# A minibinder against a PTS EIIA domain

Target, the PTS EIIA type-4 domain-containing protein of Faecalibaculum rodentium: MIRVVLTGHGTWASGAKAGLDMVAGERDCLQAVDFDGDTNSLTLRLKEVLDGTDPVFVFCDLAGGTPFQVAALTCRGRDNAWILAGASQPMLLEILPMLESGQDPADLMQTAMRAGHDGIRLLSLTGQK

Starting binder, 63 residues: PSLDDFEDAGDDPARLEAFRQHLRSLYAEAGPGDKEELKRRLLIRFVENQPLFDIVLDVIEEQ

The predicted pose of the binder on its target:
């Protein structure tokens, strides 16, 4: 079973999970780990949540931030962990229904990246016709 | 040397070691308030280059 871990600054991760639960229902494979500024606490929680032999997807709010760094350090050396930064709702909404599809996890993460890009839209209200 | 000079290092041990020493030099020259931004820039810059990213993690852990 592929596990999905959200981690980010403040309540980004728990807020994202709450939104996903509202739109798509709760999933046991989806966990959130918030970073409140205590790096030691974050490190311990991420080690506990990421422990095990199952494939794991980690979605982070910001590349280069502390949650991203700690996730990278925690998963270092694993051949079954993927970390994606700049995460967004479209990424997760796309791949969560697919986790038990039997598809290659690397392909699922590419699908998540494409869904993220496709979900970035700008509505221009400049009045041009 | 600039960080761009290392992008095609691949698995070459000599170039990877040169990269490591270059990163250590950057951290040694960085002021206390600049090291957090340097960390963030290095993690972003090399996220898609696994051999170099591993070295970035090593050097950041040394600090």
């Amino acid at each position: 079973m592929i596990r999905v871990v959200l981690t980010g600054h403040g309540t980004w991760a728990s807020g994202a999970k709450a939104g996903l639960d509202m739109v798509a229902g709760e999933r046991d494979c989806l966990q959130a780990v918030d970073f409140d500024g205590d790096t030691n606490s974050l490190t311990l929680r991420l080690k506990e949540v990421l422990d095990g032999t199952d494939p794991v997807f980690v979605f982070c709010d910001l590349a280069g931030g502390t949650p991203f760094q700690v996730a990278a350090l925690t998963c270092r050396g694993r051949d079954n962990a993927w970390i994606l930064a700049g995460a967004s709702q479209p990424m997760l909404l796309e791949i969560l229904p697919m986790l038990e599809s039997g598809q290659d996890p690397a392909d699922l993460m590419q699908t998540a990246m494409r869904a993220g890009h496709d979900g970035i839209r700008l509505l221009s209200l400049t009045g041009q016709k | 040397p600039s960080l761009d000079d290392f992008e095609d290092a691949g698995d070459d041990p000599a170039r990877l070691e040169a990269f490591r020493q270059h990163l250590r030099s950057l951290y040694a020259e960085a002021g206390p308030g600049d090291k957090e931004e340097l960390k963030r820039r290095l993690l972003i810059r090399f996220v898609e280059n696994q051999p170099l990213f591993d070295i970035v993690l090593d050097v950041i852990e040394e600090q």

The site on the target comprised a loop from Leu62 to Gly65, a helix bearing Thr66, Phe68, Gln69, Ala72 and Leu73, and Arg76 in the loop beyond. The binder's helix 3 lay against Ala63, Gly64, Phe68 and Gln69, while its helix 4 covered Phe68, Ala72, Leu73 and Arg76. All structures and binding outcomes here were computed from models of the complex, not measured. Mutations were made only in the binder, each mutant being built on the running best and compared with it.

## Helix 3 and the Ala63–Gly64 loop

With alanine installed in place of Leu43, the binder was predicted to be superior. Leucine had packed against the target's Gly64, Phe68 and Gln69, whereas alanine only grazed Gly64 and Phe68. The binder's Lys39 lost its hydrogen bond to Gln69, but Ile60 on helix 4 now packed against that residue. The smaller side chain may have let both helices settle better. This mutant became the running best.

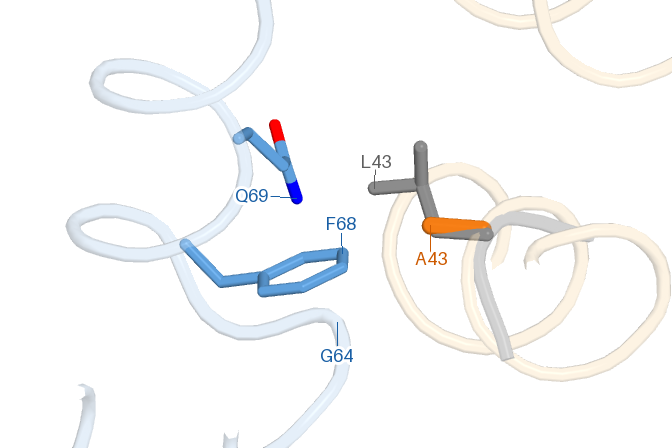
Alanine in place of Leu43, with the old side chain gray, the new one orange, and the target's Gly64, Phe68 and Gln69 blue. The close-ups each come from a single predicted structure, whose polar contacts are dashed; the description keeps to bonds found in a majority of the models.

The form with isoleucine in place of Leu23 and alanine in place of Ile44 gripped the target more tightly in the model. Position 23, in helix 2, made no lasting target contact with either residue. Ala44 packed on the target's Ala63 as isoleucine had, so a methyl group sufficed for that contact. The gain could not be assigned to either mutation, and both were carried forward.

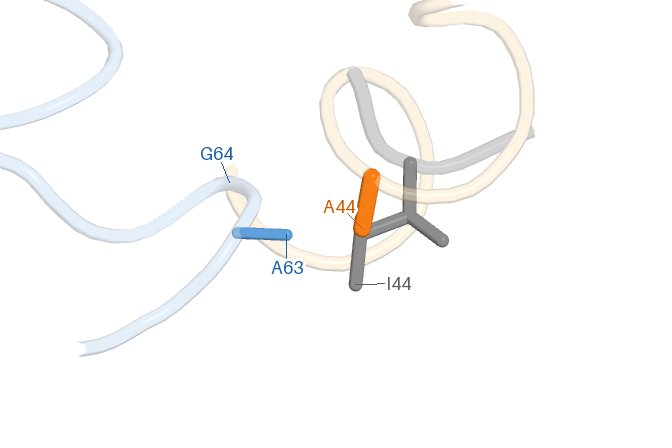
Alanine in place of Ile44, with the target's Ala63 and Gly64.

With lysine in place of Arg40 and threonine in place of Ala44, the computed interaction was disfavoured. Lysine lay against the target's Gly64 as arginine had. Threonine kept the packing on Ala63 and added a hydrogen bond to its backbone. These contacts did not explain the decline, and the pair was dropped.

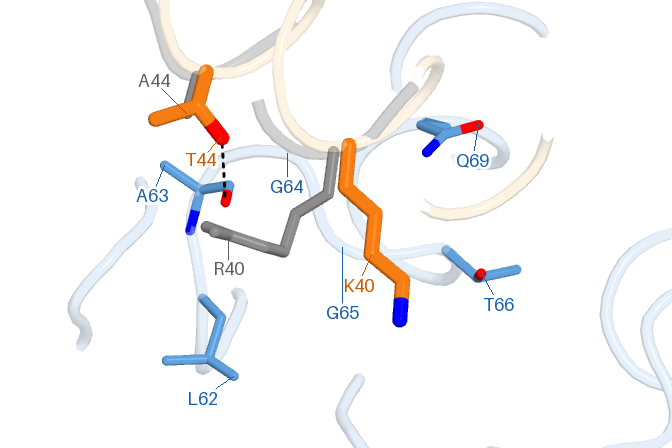
Lysine in place of Arg40 and threonine in place of Ala44, with the target's Leu62 to Thr66 and Gln69.

Binding was evaluated for serine in place of Arg40, which was predicted neither to help nor to hurt. Packing on the target's Gly64 gave way to a hydrogen bond with its backbone, which a glycine leaves accessible. The exchange seemed about even, suggesting that neither arginine's length nor its charge was essential. Arg40 stayed.

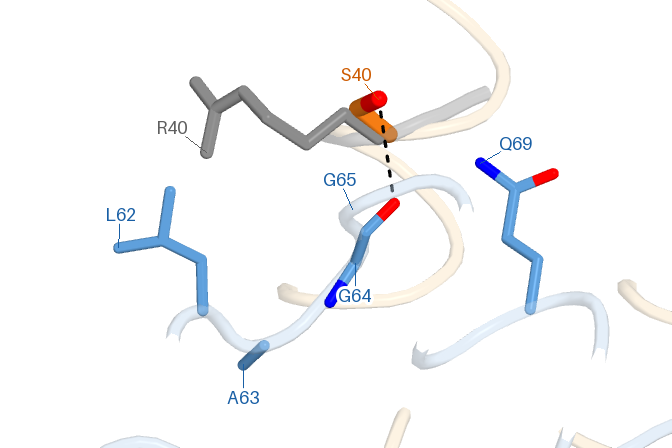
Serine in place of Arg40, with the target's Leu62 to Gly65 and Gln69.

After glutamate was put in place of Arg40 and serine in place of Asp58, the modelled binder held on more loosely than the running best. Glutamate still packed on the target's Gly64. On helix 4, Asp58's salt bridge with the target's Arg76 became a hydrogen bond from a neutral serine. Losing that charge pair was a plausible cost, though the charge reversal at position 40 could also have mattered. Neither was kept.

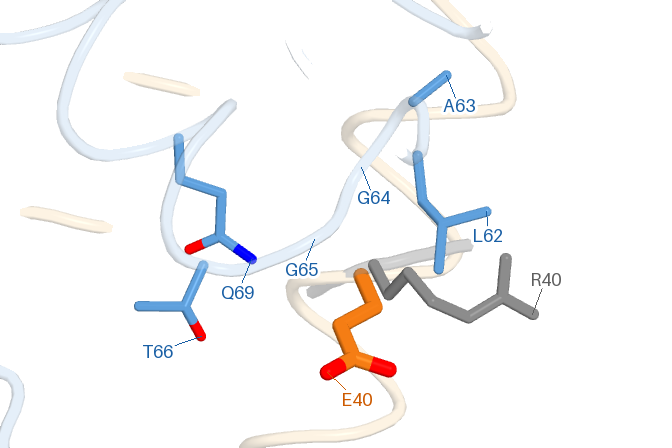
Glutamate in place of Arg40, with the target's Leu62 to Thr66 and Gln69.

## Around the target's helix

With tyrosine installed in place of Phe53, the binder was predicted to be far inferior. Phenylalanine had packed on the target's Phe68 and Ala72, and the mutant could not be placed on the target with confidence. Tyrosine adds only a hydroxyl, which this nonpolar patch may have had no room for, or no partner to satisfy. Phe53 was retained.

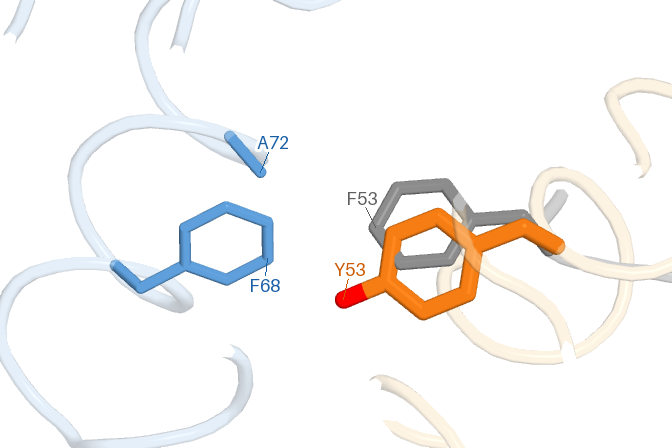
Tyrosine in place of Phe53, with the target's Phe68 and Ala72.

The form with isoleucine in place of Lys39 was expected to grip about as tightly as the running best. Lysine by then only brushed the target's Gly64 and Gln69, and isoleucine brushed Gln69 alone. There was apparently little contact to lose, and lysine stayed.

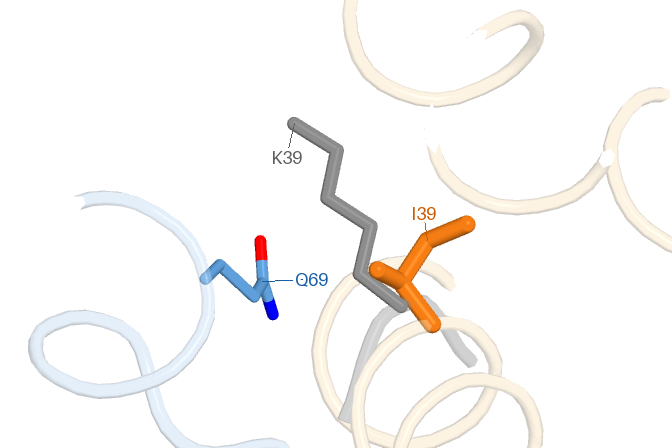
Isoleucine in place of Lys39, with the target's Gln69.

With serine in place of Arg40 and glutamine in place of Leu57, the predicted interaction was strongly disfavoured. No reliable binding arrangement emerged. Because the serine alone had been neutral, suspicion fell on Gln57. Leucine had packed against the target's Ala72, Leu73 and Arg76, and a polar amide would be costly to bury on that largely hydrocarbon surface. The mutant was discarded.

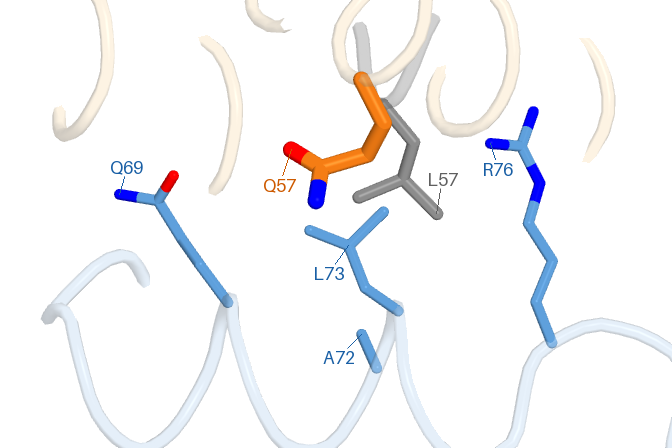
Glutamine in place of Leu57, with the target's Gln69, Ala72, Leu73 and Arg76.

Binding was evaluated for histidine in place of Ala44 together with glutamine in place of Asp58, which hurt it badly in the model. Histidine still packed on the target's Ala63, but glutamine made only glancing contact with Arg76, where aspartate had formed a salt bridge. Arg76 also lost its hydrogen bond to the backbone of the binder's Asp54 and its packing with Leu57. This suggested a loosening of helix 4, although histidine's bulk might have contributed. Both were set aside.

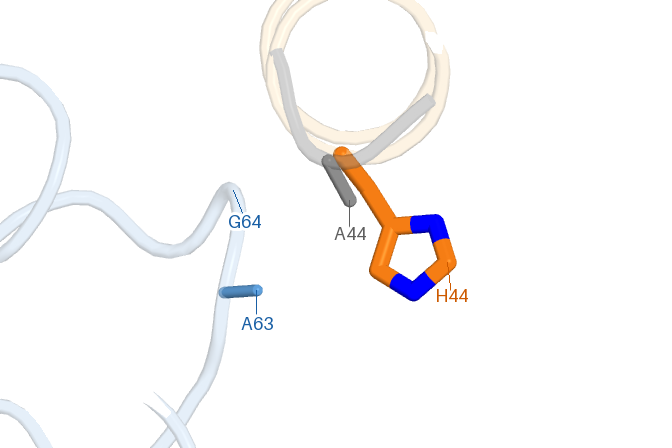
Histidine in place of Ala44, with the target's Ala63 and Gly64.

## Helix 4 beside Leu73 and Arg76

After lysine was put in place of Glu61, the binder was predicted to hold on more loosely. In the running best, Glu61 packed on the target's Leu73 and formed a salt bridge with Arg76. Lysine preserved the packing but lost the bridge, and brought a like charge near the arginine. It was not adopted.

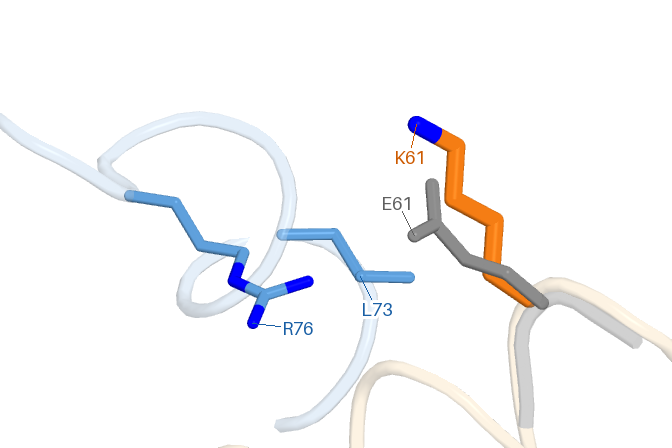
Lysine in place of Glu61, with the target's Leu73 and Arg76.

With threonine installed in place of Glu61, the binder was computed to be inferior. Again the packing on the target's Leu73 survived and the salt bridge with Arg76 did not. Since a neutral residue also fell short, the missing attraction probably explained more than repulsion alone could. Glu61 remained.

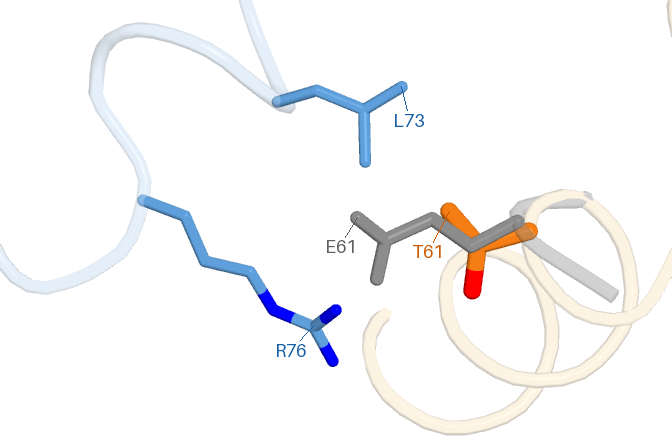
Threonine in place of Glu61, with the target's Leu73 and Arg76.

## Across the face of helices 3 and 4

The form with tyrosine in place of Lys39 was predicted to grip far less tightly. Lysine had only skimmed the target's Gly64 and Gln69, yet the mutant's position on the target became uncertain. Isoleucine had been tolerated, so the large, rigid ring seemed a likelier cause than the lost charge. Lys39 was kept.

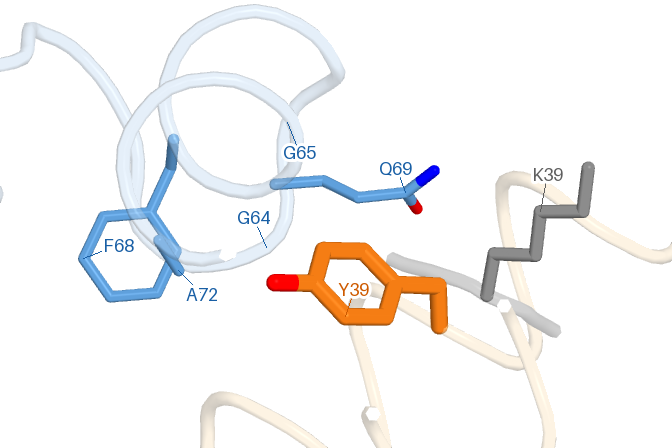
Tyrosine in place of Lys39, with the target's Gly64, Gly65, Phe68, Gln69 and Ala72.

With tyrosine in place of Ala44 and tryptophan in place of Leu57, the modelled interaction was heavily disfavoured. Alanine had rested on the target's Ala63, and leucine on Ala72, Leu73 and Arg76. With the two aromatic rings there was no dependable model of the complex. Either could have crowded the interface, and neither was carried forward.

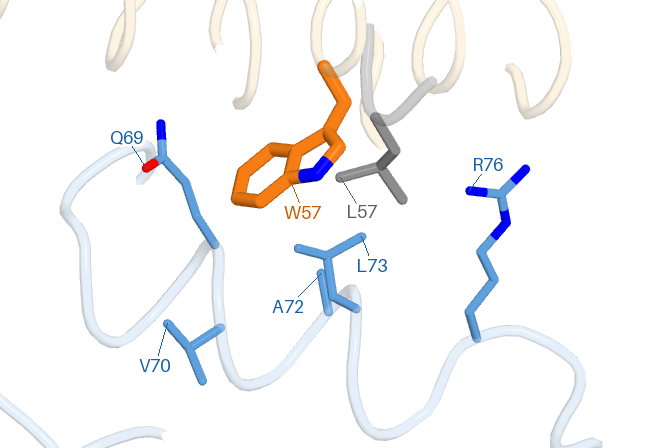
Tryptophan in place of Leu57, with the target's Gln69, Val70, Ala72, Leu73 and Arg76.

Binding was evaluated for tyrosine in place of Arg40, which was predicted to hurt. Tyrosine kept the packing on the target's Gly64 and reached Leu62 as well, so the contacts offered no clear reason. A stiff ring may have suited the loop less well than a flexible arginine or a small serine. Arg40 stayed.

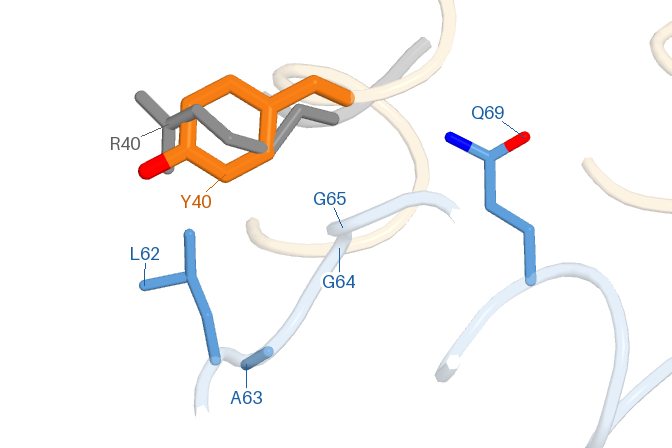
Tyrosine in place of Arg40, with the target's Leu62 to Gly65 and Gln69.

After arginines were put in place of both Phe53 and Leu57, the binder was expected to hold on far more loosely, and it could not be positioned reliably. The original pair had covered the target's Phe68, Ala72 and Leu73, with Leu57 also against Arg76. Positive charges would plausibly be ill suited to a hydrophobic patch beside an arginine, though their separate effects were unknown. The mutant was dropped.

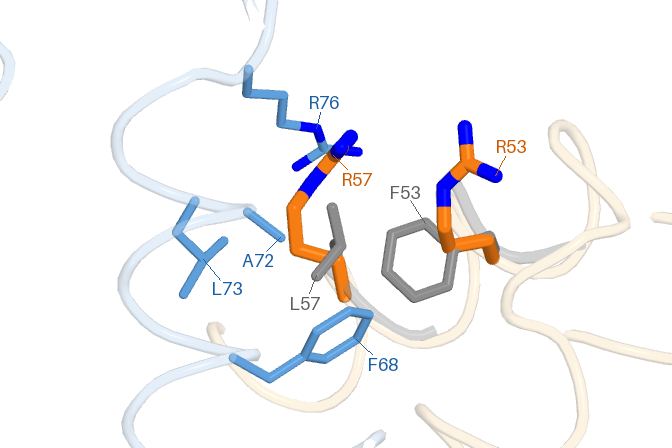
Arginines in place of Phe53 and Leu57, laid onto the earlier design's pose, with the target's Phe68, Ala72, Leu73 and Arg76.

With leucine installed in place of Ala43, restoring the starting residue, the binder was predicted to be inferior. Leucine packed on the target's Gly64 and Gln69, which alanine had only grazed. On helix 4, however, Leu57 lost contact with Ala72 and Ile60 with Gln69. This supported the inference that bulk at position 43 held helix 4 away from the target. Alanine was retained.

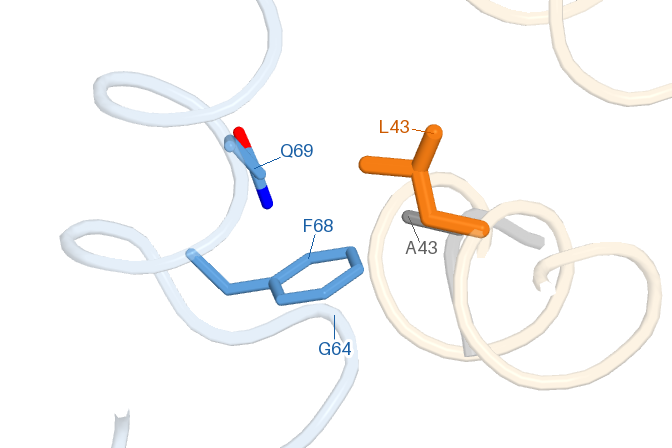
Leucine in place of Ala43, with the target's Gly64, Phe68 and Gln69.

The form with tyrosine in place of Arg40 and glutamine in place of Ile60 was computed to grip far less tightly. Arginine had packed on the target's Gly64 and isoleucine on Gln69, and the mutant gave no trustworthy binding arrangement. Tyrosine alone had cost less, so losing isoleucine's nonpolar packing probably added to the damage. Neither mutation was kept.

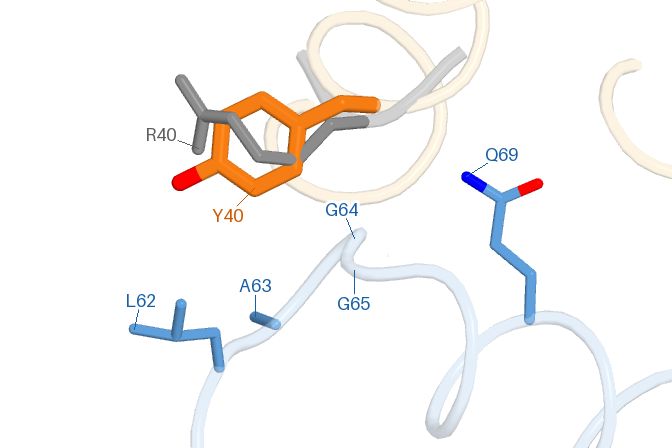
Tyrosine in place of Arg40, with the target's Leu62 to Gly65 and Gln69.

## Arg76 and Phe68 on the target

With glutamate in place of Asp58, the predicted interaction was strongly disfavoured. Despite carrying the same charge, glutamate formed no salt bridge with the target's Arg76, nor any other persistent target contact. Arg76 also lost Asp54's backbone hydrogen bond and Leu57's packing, as it had in the mutant containing Gln58. Aspartate's shorter reach apparently held the arginine where its other partners could meet it, and Asp58 stayed.

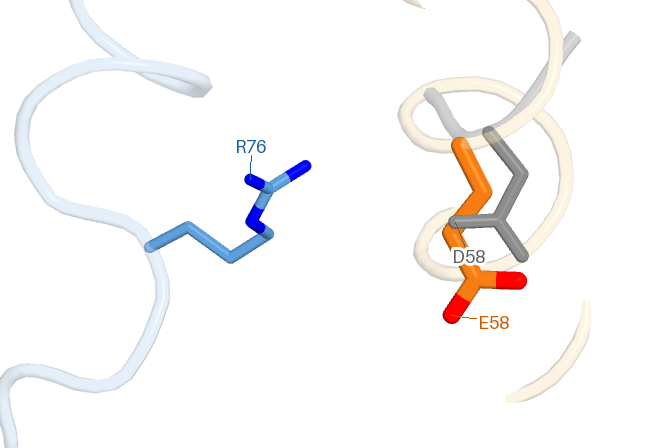
Glutamate in place of Asp58, with the target's Arg76.

Binding was evaluated for methionine in place of Val47, which was predicted to help. Both residues packed on the target's Phe68, so no new partner accounted for the gain. Methionine's longer, flexible chain and polarizable sulfur may have fitted the aromatic ring better than branched valine did. The mutation was adopted.

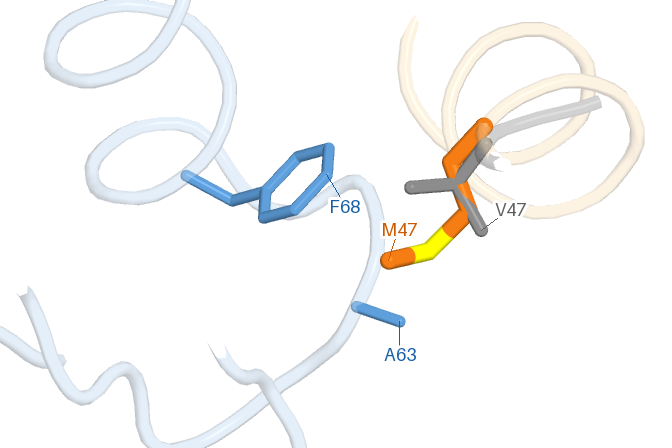
Methionine in place of Val47, with the target's Ala63 and Phe68.

## The interface as a whole

The best design overall carried Ile23, Ala43, Ala44 and Met47. It was predicted to bind far better than the starting binder, and its interface was modelled with confidence.

Final binder: PSLDDFEDAGDDPARLEAFRQHIRSLYAEAGPGDKEELKRRLAARFMENQPLFDIVLDVIEEQ

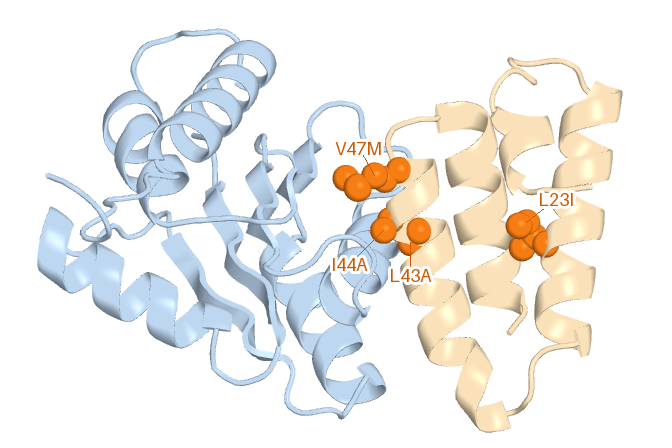
The whole final complex, with the target pale blue, the binder pale orange, and the side chains that differ from the start as orange spheres.

The predictions favoured a nonpolar centre on the binder: methionine at 47 against the target's Phe68, phenylalanine at 53 over Phe68 and Ala72, leucine at 57 against Ala72, Leu73 and Arg76, and probably isoleucine at 60 against Gln69. Around the target's Arg76, they favoured aspartate specifically at 58, glutamate at 61, and an intact backbone hydrogen bond from Asp54. Facing the target's loop, they favoured alanine at 43 and, less certainly, at 44, while position 40 accepted arginine or serine.

They argued against tyrosine at 39, 40 or 53, leucine at 43, lengthening Asp58, and removing the negative charge at 61. Evidence from paired mutations also counted against polar or charged residues in the nonpolar centre, and against bulky rings at 44 or 57.